# Substitutions in a nanobody against an Aggregatilinea HAD family phosphatase

The target, a HAD family phosphatase from Aggregatilinea (possibly one domain of it): MIKALILDFGGVIVRTEDYSPRLAWDRRLNLPPGSAERAVHGSEAWIQAQLGRLDDAAYWDAVAGALGLPPEQIPDFARDYFSGDRLNTELMDLVRGLRHERGLQTAILSNDRPQLAEKIRALGIEPLFDEIVISASLGVMKPNPRAYESVLAALHVAPEESVFVDDAPANIDGARVVGMHAIHFRENAGVRLGLESLLAEQGA

The starting nanobody: EVQLVESGGGLVQAGGSLRLSCVASGIPLNLFQQAWYRQPPGNERDWVATINVDITLYADSVKGRFTVSRDNAKNTLYLQMNSLEPEDTATYYCWDQFYKIWGQGTLVTVSS

Modelled complex:
């Protein structure tokens, strides 16, 4: 019996739909296209931050150092960098319905910095989730089995009682290794149909 | 530009071994997560193994026979394949999660 829905944050709950602010900063800093994105999400600082080994101040200092960004410009850079992100409101409506109509527990499992918790609260979606598990707080990240096991333990559910949704194929593969049902996210319709199929099998 | 190039494929008898290489340019592999996938003839692409700074992870069908590793000095991802079976016949691809790019693939044929 499916009792829980566990979602990735980046690329699922929040998607970057406009990359132009990132490219604008590349040009402003006289850097090749993609430099901002590499410094923020393609760097050793990002890896260490996702594992809880750098705090936010040290993380942004490393980003700024990589880009030649004056420290006083960090707040403007960070705001612009994430300004193209959009909340997946249709998916949040689906989560709300599943909680109310099916009594499912819900959680986030994300490879991210500790600051993600603040972003989730600021987006106003925190009440939709029973648990929020961030790799930086665990010291491990997806697809490490311990990441999935931690959220399952927090929800008090068995792996086969849960459905994991993520846009990264390797994270989906990791979930299946620990025995979870998994949906590789491409669009909201796939999540709805995949969940409906799994729930119907239970009622048959 | 960012590229992944696989090599080391070929024809091998069942029970044999091969080592696949994936040479990266334009990215440092040790900062990211990579995976090996394979596409058997006429089938969908299947996950084989994943490596990052934290762990290695394997599909059940290859666990104990295949080993994924990286050589940071050569910026190269490896897949050591031992005790090969005809069912391992496929085009093998490396994948980088951050750039979401595939290599061109290298064909492995395991003859019975």
């Amino acid at each position: 019996m499916i009792k829980a829905l566990i979602l990735d944050f980046g690329g699922v709950i929040v998607r970057t739909e406009d990359y132009s602010p990132r490219l604008a900063w590349d040009r402003r800093l006289n850097l090749p296209p993609g430099s901002a994105e590499r410094a923020v999400h393609g760097s050793e600082a990002w890896i260490q931050a996702q594992l809880g080994r750098l705090d936010d101040a040290a993380y942004w200092d490393a980003v700024a150092g990589a880009l030649g960004l004056p420290p006083e410009q960090i707040p403007d850079f960070a705001r612009d960098y994430f300004s193209g992100d959009r909340l997946n409101t249709e998916l949040m409506d689906l989560v709300r319905g599943l909680r109310h109509e099916r009594g499912l527990q819900t959680a986030i499992l994300s490879n991210d910095r500790p600051q993600l918790a603040e972003k989730i609260r600021a987006l106003g979606i925190e009440p939709l989730f029973d648990e929020i598990v961030i790799s930086a707080s665990l010291g491990v990240m997806k697809p490490n089995p311990r990441a999935y096991e931690s959220v399952l333990a927090a929800l008090h559910v068995a792996p086969e009682e849960s459905v994991f949704v993520d846009d990264a194929p390797a994270n989906i593969d990791g979930a299946r290794v620990v025995g979870m049902h998994a949906i590789h996210f491409r669009e909201n319709a796939g999540v709805r149909l995949g969940l409906e199929s799994l729930l119907a099998e239970q009622g048959a | 530009e960012v590229q992944l190039v696989e090599s080391g494929g070929g024809l091998v008898q069942a029970g044999g071994s091969l080592r696949l290489s994936c040479v990266a340019s334009g990215i440092p592999l040790n900062l990211f997560q990579q995976a090996w996938y394979r596409q058997p003839p006429g089938n969908e692409r299947d996950w084989v193994a994943t490596i990052n700074v934290d762990i290695t992870l394997y599909a059940d069908s290859v666990k104990g026979r295949f080993t994924v590793s990286r050589d940071n000095a050569k910026n190269t991802l490896y897949l050591q394949m031992n005790s090969l079976e005809p069912e391992d016949t496929a085009t093998y691809y490396c994948w980088d999660q951050f750039y979401k790019i595939w290599g061109q693939g290298t064909l492995v044929t395991v003859s019975s």

The site joins three stretches of target helix and loop: Glu37 to Leu51, Val140 to Pro145, and Asp167 to Val177. Initially, the binder's CDR1 and CDR3 loops meet the first, CDR2 mainly covers the second, and framework residues Tyr37 and Trp47 reach the third.

All structures and binding changes here come from computation on predicted interfaces, not from measurement. Numbering is sequential along each chain, with no antibody scheme, and residues below are the binder's unless marked as the target's.

## Step 1: Proline in place of Leu31

With proline at this CDR1 position, predicted binding is essentially unchanged. The ring keeps leucine's contact with target Glu44 and adds target Ile47, without evident benefit. Leu31 stays.

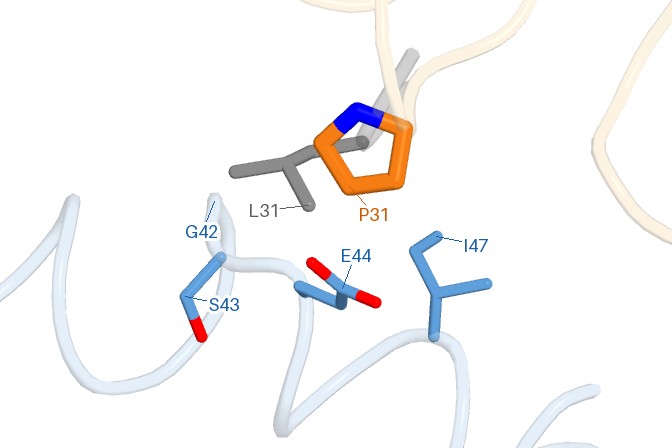
Proline (orange) in place of Leu31 (gray), with target Gly42, Ser43, Glu44 and Ile47 (blue). Only one of the repeated predictions is pictured each time, with dashes for its possible hydrogen bonds; a bond that most other predictions lack is treated as absent in the text.

## Step 2: Methionine in place of Gln33

This CDR1 substitution is predicted to improve binding and is carried forward. Glutamine only grazes the target, whereas methionine rests against target Pro143 and Ala170, nonpolar surfaces that plausibly suit it. Among other shifts, Asn52 gains a hydrogen bond to the backbone of target Lys142, while Asp54 loses one to that of target Met141.

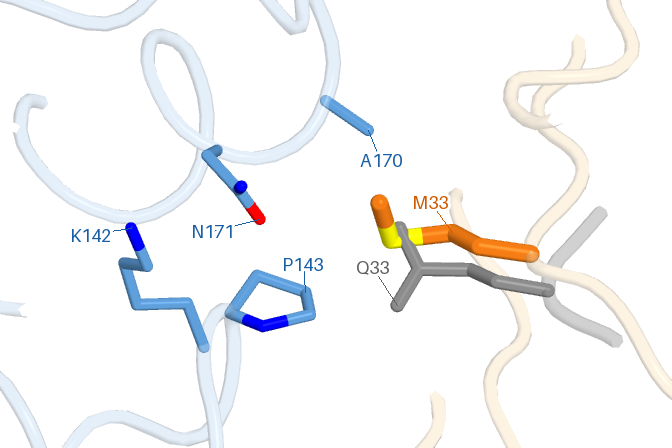
Methionine in place of Gln33, with target Lys142, Pro143, Ala170 and Asn171.

## Step 3: Phenylalanine in place of Leu57

By the score, phenylalanine here is far inferior to the best design so far. In CDR2, leucine lies against target Pro143 and Pro145. An aromatic ring may be too bulky there, but the variant cannot be placed reliably enough to tell. Leu57 remains.

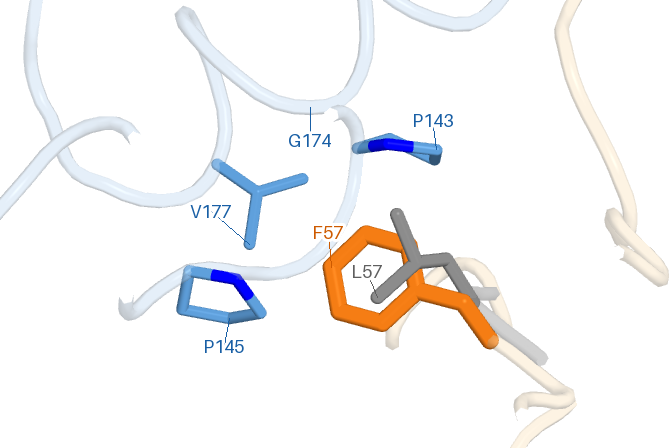
Phenylalanine in place of Leu57, with target Pro143, Pro145, Gly174 and Val177.

## Step 4: Tyrosine in place of Phe98

Adding a hydroxyl to this CDR3 ring leaves predicted binding about level. Tyrosine retains contact with target His41 and Gly42 but loses target Glu37 and Arg38, and the Asn52 hydrogen bond disappears. The contacts do not explain why this costs so little. Phe98 is kept.

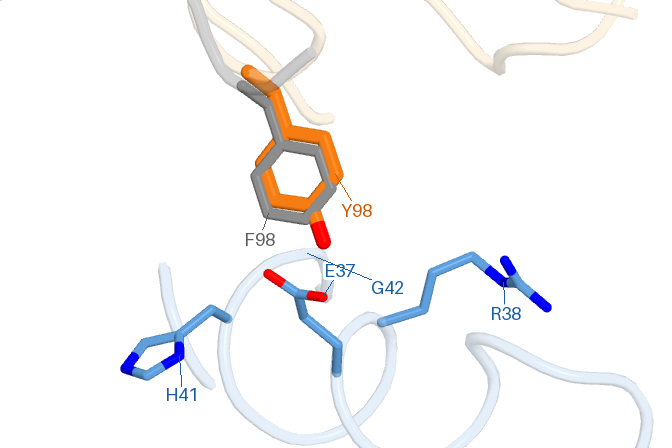
Tyrosine in place of Phe98, with target Glu37, Arg38, His41 and Gly42.

## Step 5: Valine in place of Ile55

Valine at this CDR2 position is comparable by the score. One carbon smaller, it still meets target Pro143 and Asn144 but misses target Pro145, suggesting that this last contact is dispensable. Ile55 stays.

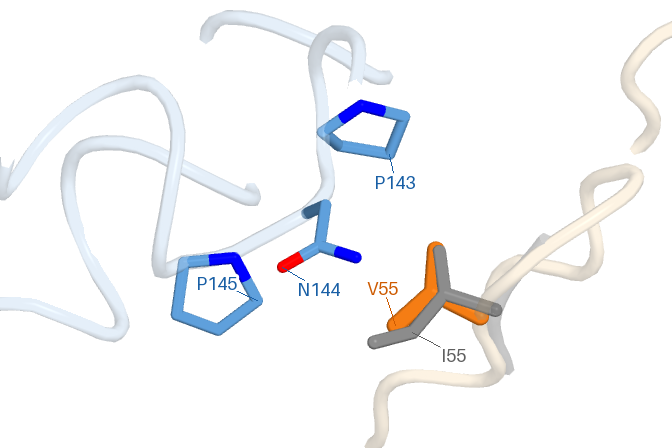
Valine in place of Ile55, with target Pro143, Asn144 and Pro145.

## Step 6: Leucine in place of Ile55

Leucine is predicted to impair binding severely and is dropped. It touches the same target residues as valine, and Phe32 gains target His41, so contacts alone do not explain the loss. Shape may matter: isoleucine and valine branch at the beta carbon, next to the backbone, while leucine branches farther out.

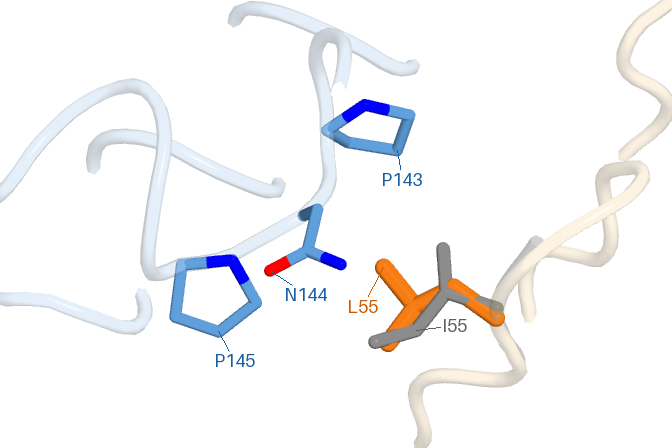
Leucine in place of Ile55, with target Pro143, Asn144 and Pro145.

## Step 7: Arginine in place of Ile27

Predicted binding is improved with arginine in CDR1, making this the best design so far. Isoleucine has no consistent contact, and arginine only brushes target Arg38, another positive residue. Meanwhile, Phe32 takes over target Ile47 from Leu31. No direct attraction explains the gain; perhaps the loop settles differently with a polar residue here.

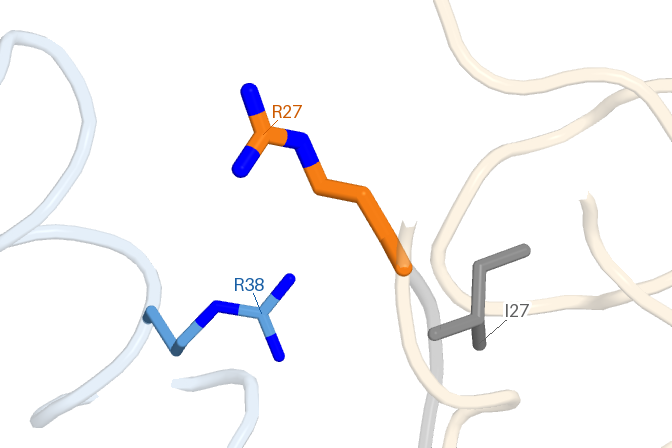
Arginine in place of Ile27, with target Arg38 and the old binder overlaid on the new pose.

## Step 8: Aspartate in place of Tyr99

Aspartate in CDR3 sharply reduces predicted binding. Tyrosine has no lasting target contact, while aspartate grazes target Arg38, against which Arg27 now settles. An acid near arginine looks attractive, and these contacts leave the loss unexplained. Tyr99 remains.

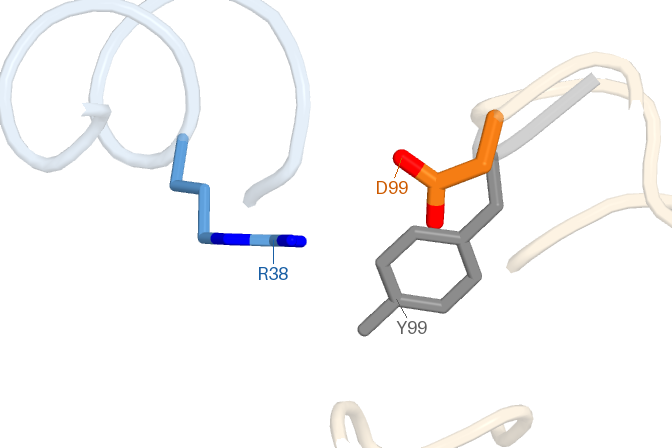
Aspartate in place of Tyr99, with target Arg38.

## Step 9: Valine in place of Thr50, tryptophan in place of Tyr58, leucine in place of Lys100

Together these substitutions are far inferior by the score, and none is kept. Beforehand, Thr50 in CDR2 meets target Ala170, Tyr58 has no regular partner, and Lys100 in CDR3 skims target Asp167. The variant yields no dependable complex, and blame cannot be assigned to any one change.

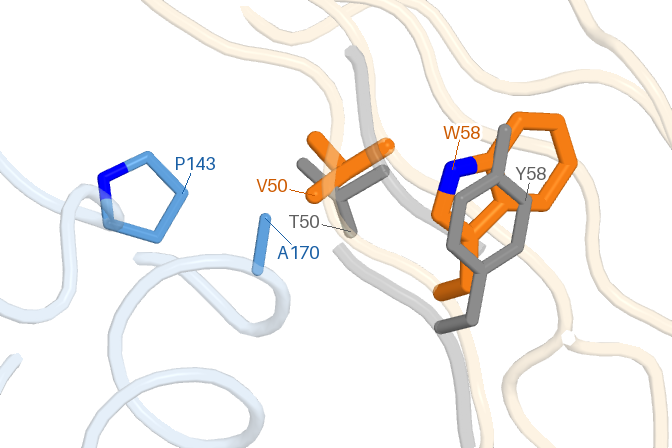
Valine in place of Thr50 and tryptophan in place of Tyr58, with target Pro143 and Ala170.

## Step 10: Serine in place of Asn30, glutamate in place of Phe32, glutamine in place of Met33

This CDR1 combination is predicted to improve binding, and all three substitutions carry forward. Glu32 preserves phenylalanine's contact with target Ile47 and adds packing and a hydrogen bond with target Trp46, whose ring NH can donate to a carboxylate. The restored Gln33 trades methionine's nonpolar contacts for a hydrogen bond to target Asn171. Ser30 gives up a faint contact with target Gly42.

The new hydrogen bonds may contribute, but no substitution is isolated, so this does not overturn step 2.

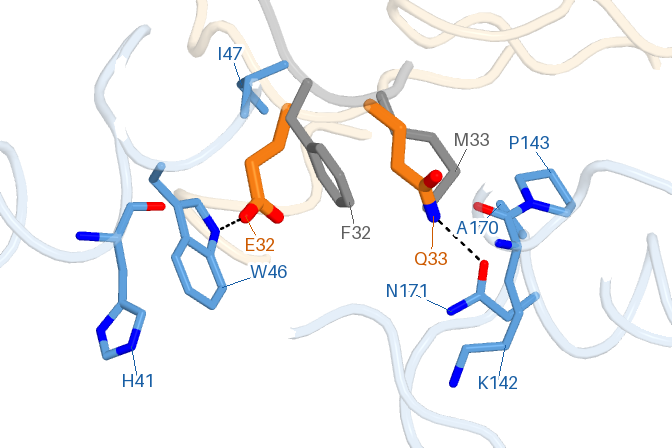
Glutamate in place of Phe32 and glutamine in place of Met33, with target residues including Trp46, Ile47, Pro143 and Asn171.

## Step 11: Arginine in place of Lys100

Predicted binding holds about steady with arginine. The positive charge is conserved, and only a glancing contact with target Asp167 is lost. Lys100 stays.

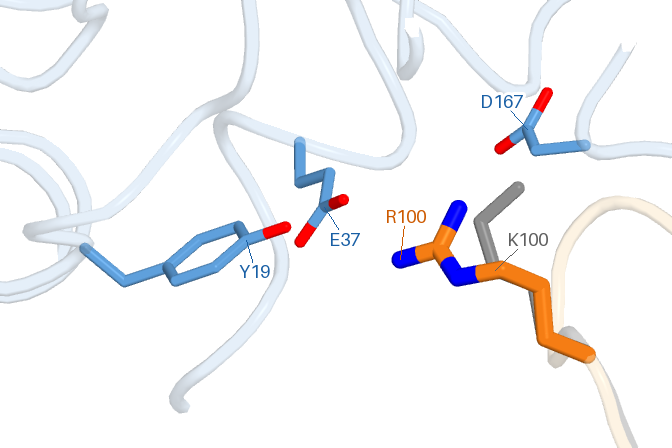
Arginine in place of Lys100, with target Tyr19, Glu37 and Asp167.

## Step 12: Isoleucine in place of Asn52

This CDR2 substitution is predicted to impair binding greatly. Isoleucine lies against target Met141 and Pro143, but its side chain cannot replace asparagine's hydrogen bond to the target Lys142 backbone. Asp54 also loses its hold on target Val140 and Met141, including a backbone hydrogen bond it had regained. Asn52 appears to anchor the loop, and is retained.

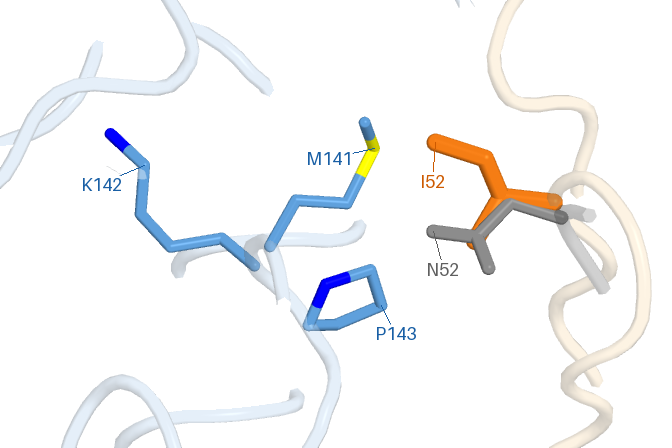
Isoleucine in place of Asn52, with target Met141, Lys142 and Pro143.

## Step 13: Tyrosine in place of Ile55

Tyrosine is inferior by the score and is set aside. It keeps target Asn144 but exchanges target Pro143 for Pro145, while Glu32, Asn52 and Asp54 all lose some packing. The large ring may displace CDR2, consistent with a preference for compact, beta-branched residues here.

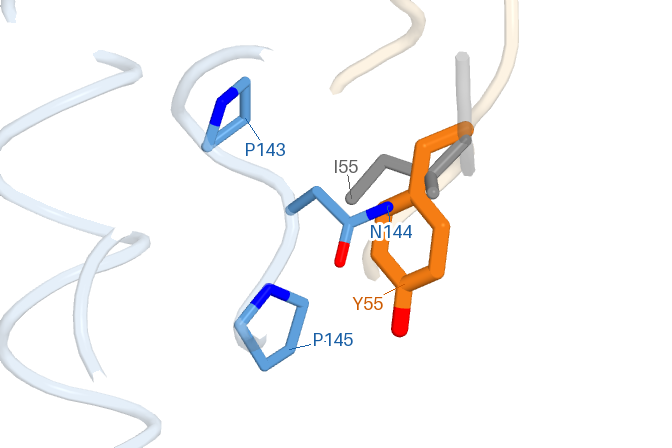
Tyrosine in place of Ile55, with target Pro143, Asn144 and Pro145.

## Step 14: Asparagine in place of Ser30, tyrosine in place of Ile55, glycine in place of Tyr99

Predicted binding is greatly reduced by this set, which is discarded. Tyr55 shifts as before, and Asn52 and Asp54 again lose packing. Asn30 grazes target Ile47, and Gly99 loses tyrosine's light contact with target Arg38. The loss exceeds that from Tyr55 alone, suggesting a further cost from one or both of the other changes.

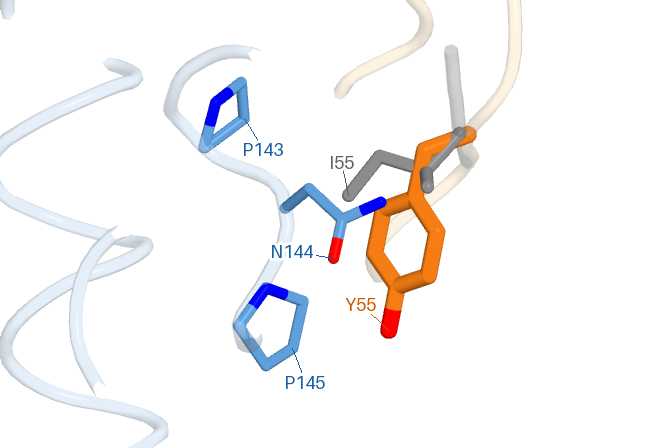
Tyrosine in place of Ile55 within the combined variant, with target Pro143, Asn144 and Pro145.

## Step 15: Isoleucine in place of Thr50

Isoleucine is superior by the score and joins the best design so far. Both residues contact target Pro143 and Ala170, but exchanging a hydroxyl for a little more hydrocarbon probably suits this nonpolar patch. The gain comes even though Asp46 nears the like-charged target Asp173 and Leu57 loses target Pro145.

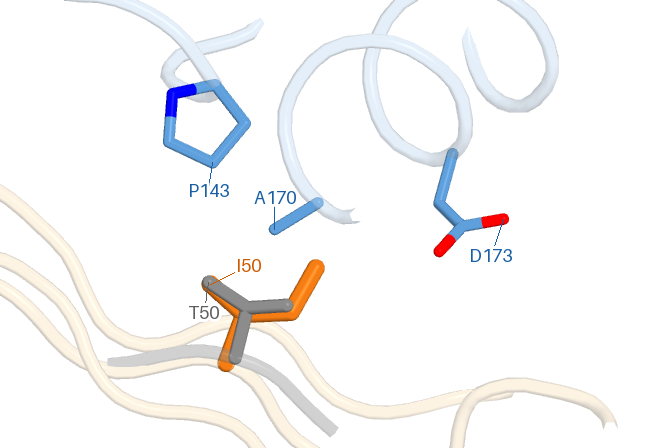
Isoleucine in place of Thr50, with target Pro143, Ala170 and Asp173.

## Step 16: Phenylalanine in place of Ile50

With phenylalanine, predicted binding falls steeply. The ring reaches the same target pair, but Gln33 loses its hydrogen bond to target Asn171 and Asn52 loses contact with target Met141. It probably overfills the space, and Ile50 stays.

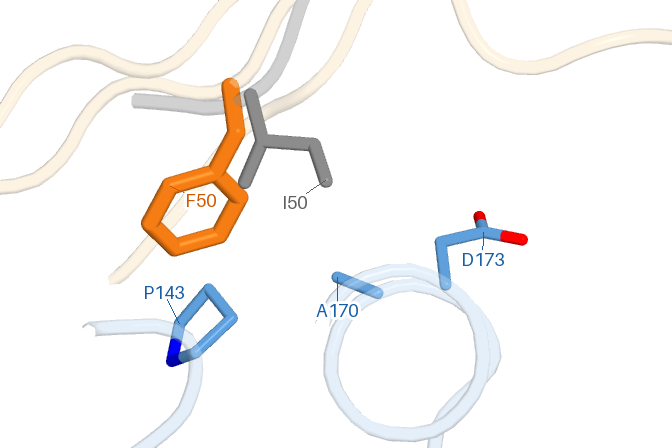
Phenylalanine in place of Ile50, with target Pro143, Ala170 and Asp173.

## The resulting design

The overall best design, from step 15: EVQLVESGGGLVQAGGSLRLSCVASGRPLSLEQQAWYRQPPGNERDWVAIINVDITLYADSVKGRFTVSRDNAKNTLYLQMNSLEPEDTATYYCWDQFYKIWGQGTLVTVSS

It differs from the start by Arg27, Ser30, Glu32 and Ile50. It is far superior by the score, and its interface is predicted with confidence.

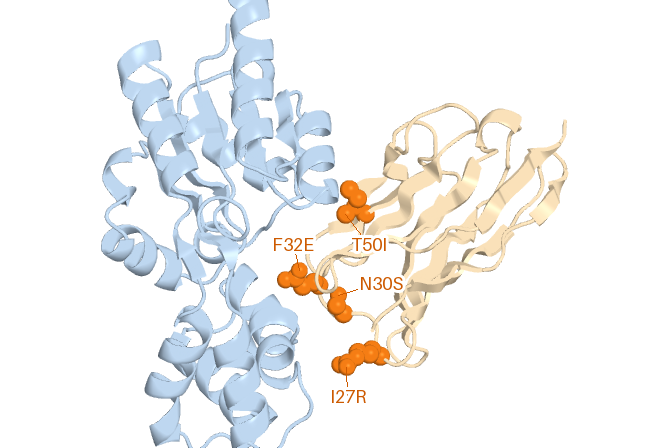
The final complex, with the target pale blue, the binder pale orange and side chains that differ from the start as orange spheres.

## What this target wants from a binder

Around target Pro143, the predictions favor medium-sized aliphatic side chains: isoleucine at binder position 50, isoleucine or valine at 55, and leucine at 57. Beside these, they favor polar partners for the target backbone at Met141 and Lys142, supplied by Asp54 and Asn52.

In CDR1, the favored design has Arg27, whose benefit is unexplained, and hydrogen bonds from Glu32 and Gln33 to target Trp46 and Asn171, supported only as part of a combination. Aromatic residues complete the modelled interface: phenylalanine or tyrosine at 98 against target His41 and Gly42, Tyr37 and Trp47 at target Asp173, and Trp95 and Trp102 on target Pro169.

The predictions disfavor phenylalanine at 50 or 57, leucine or tyrosine at 55, isoleucine at 52, and aspartate at 99. Overall, they favor nonpolar side chains that fit without disturbing the neighboring hydrogen bonds.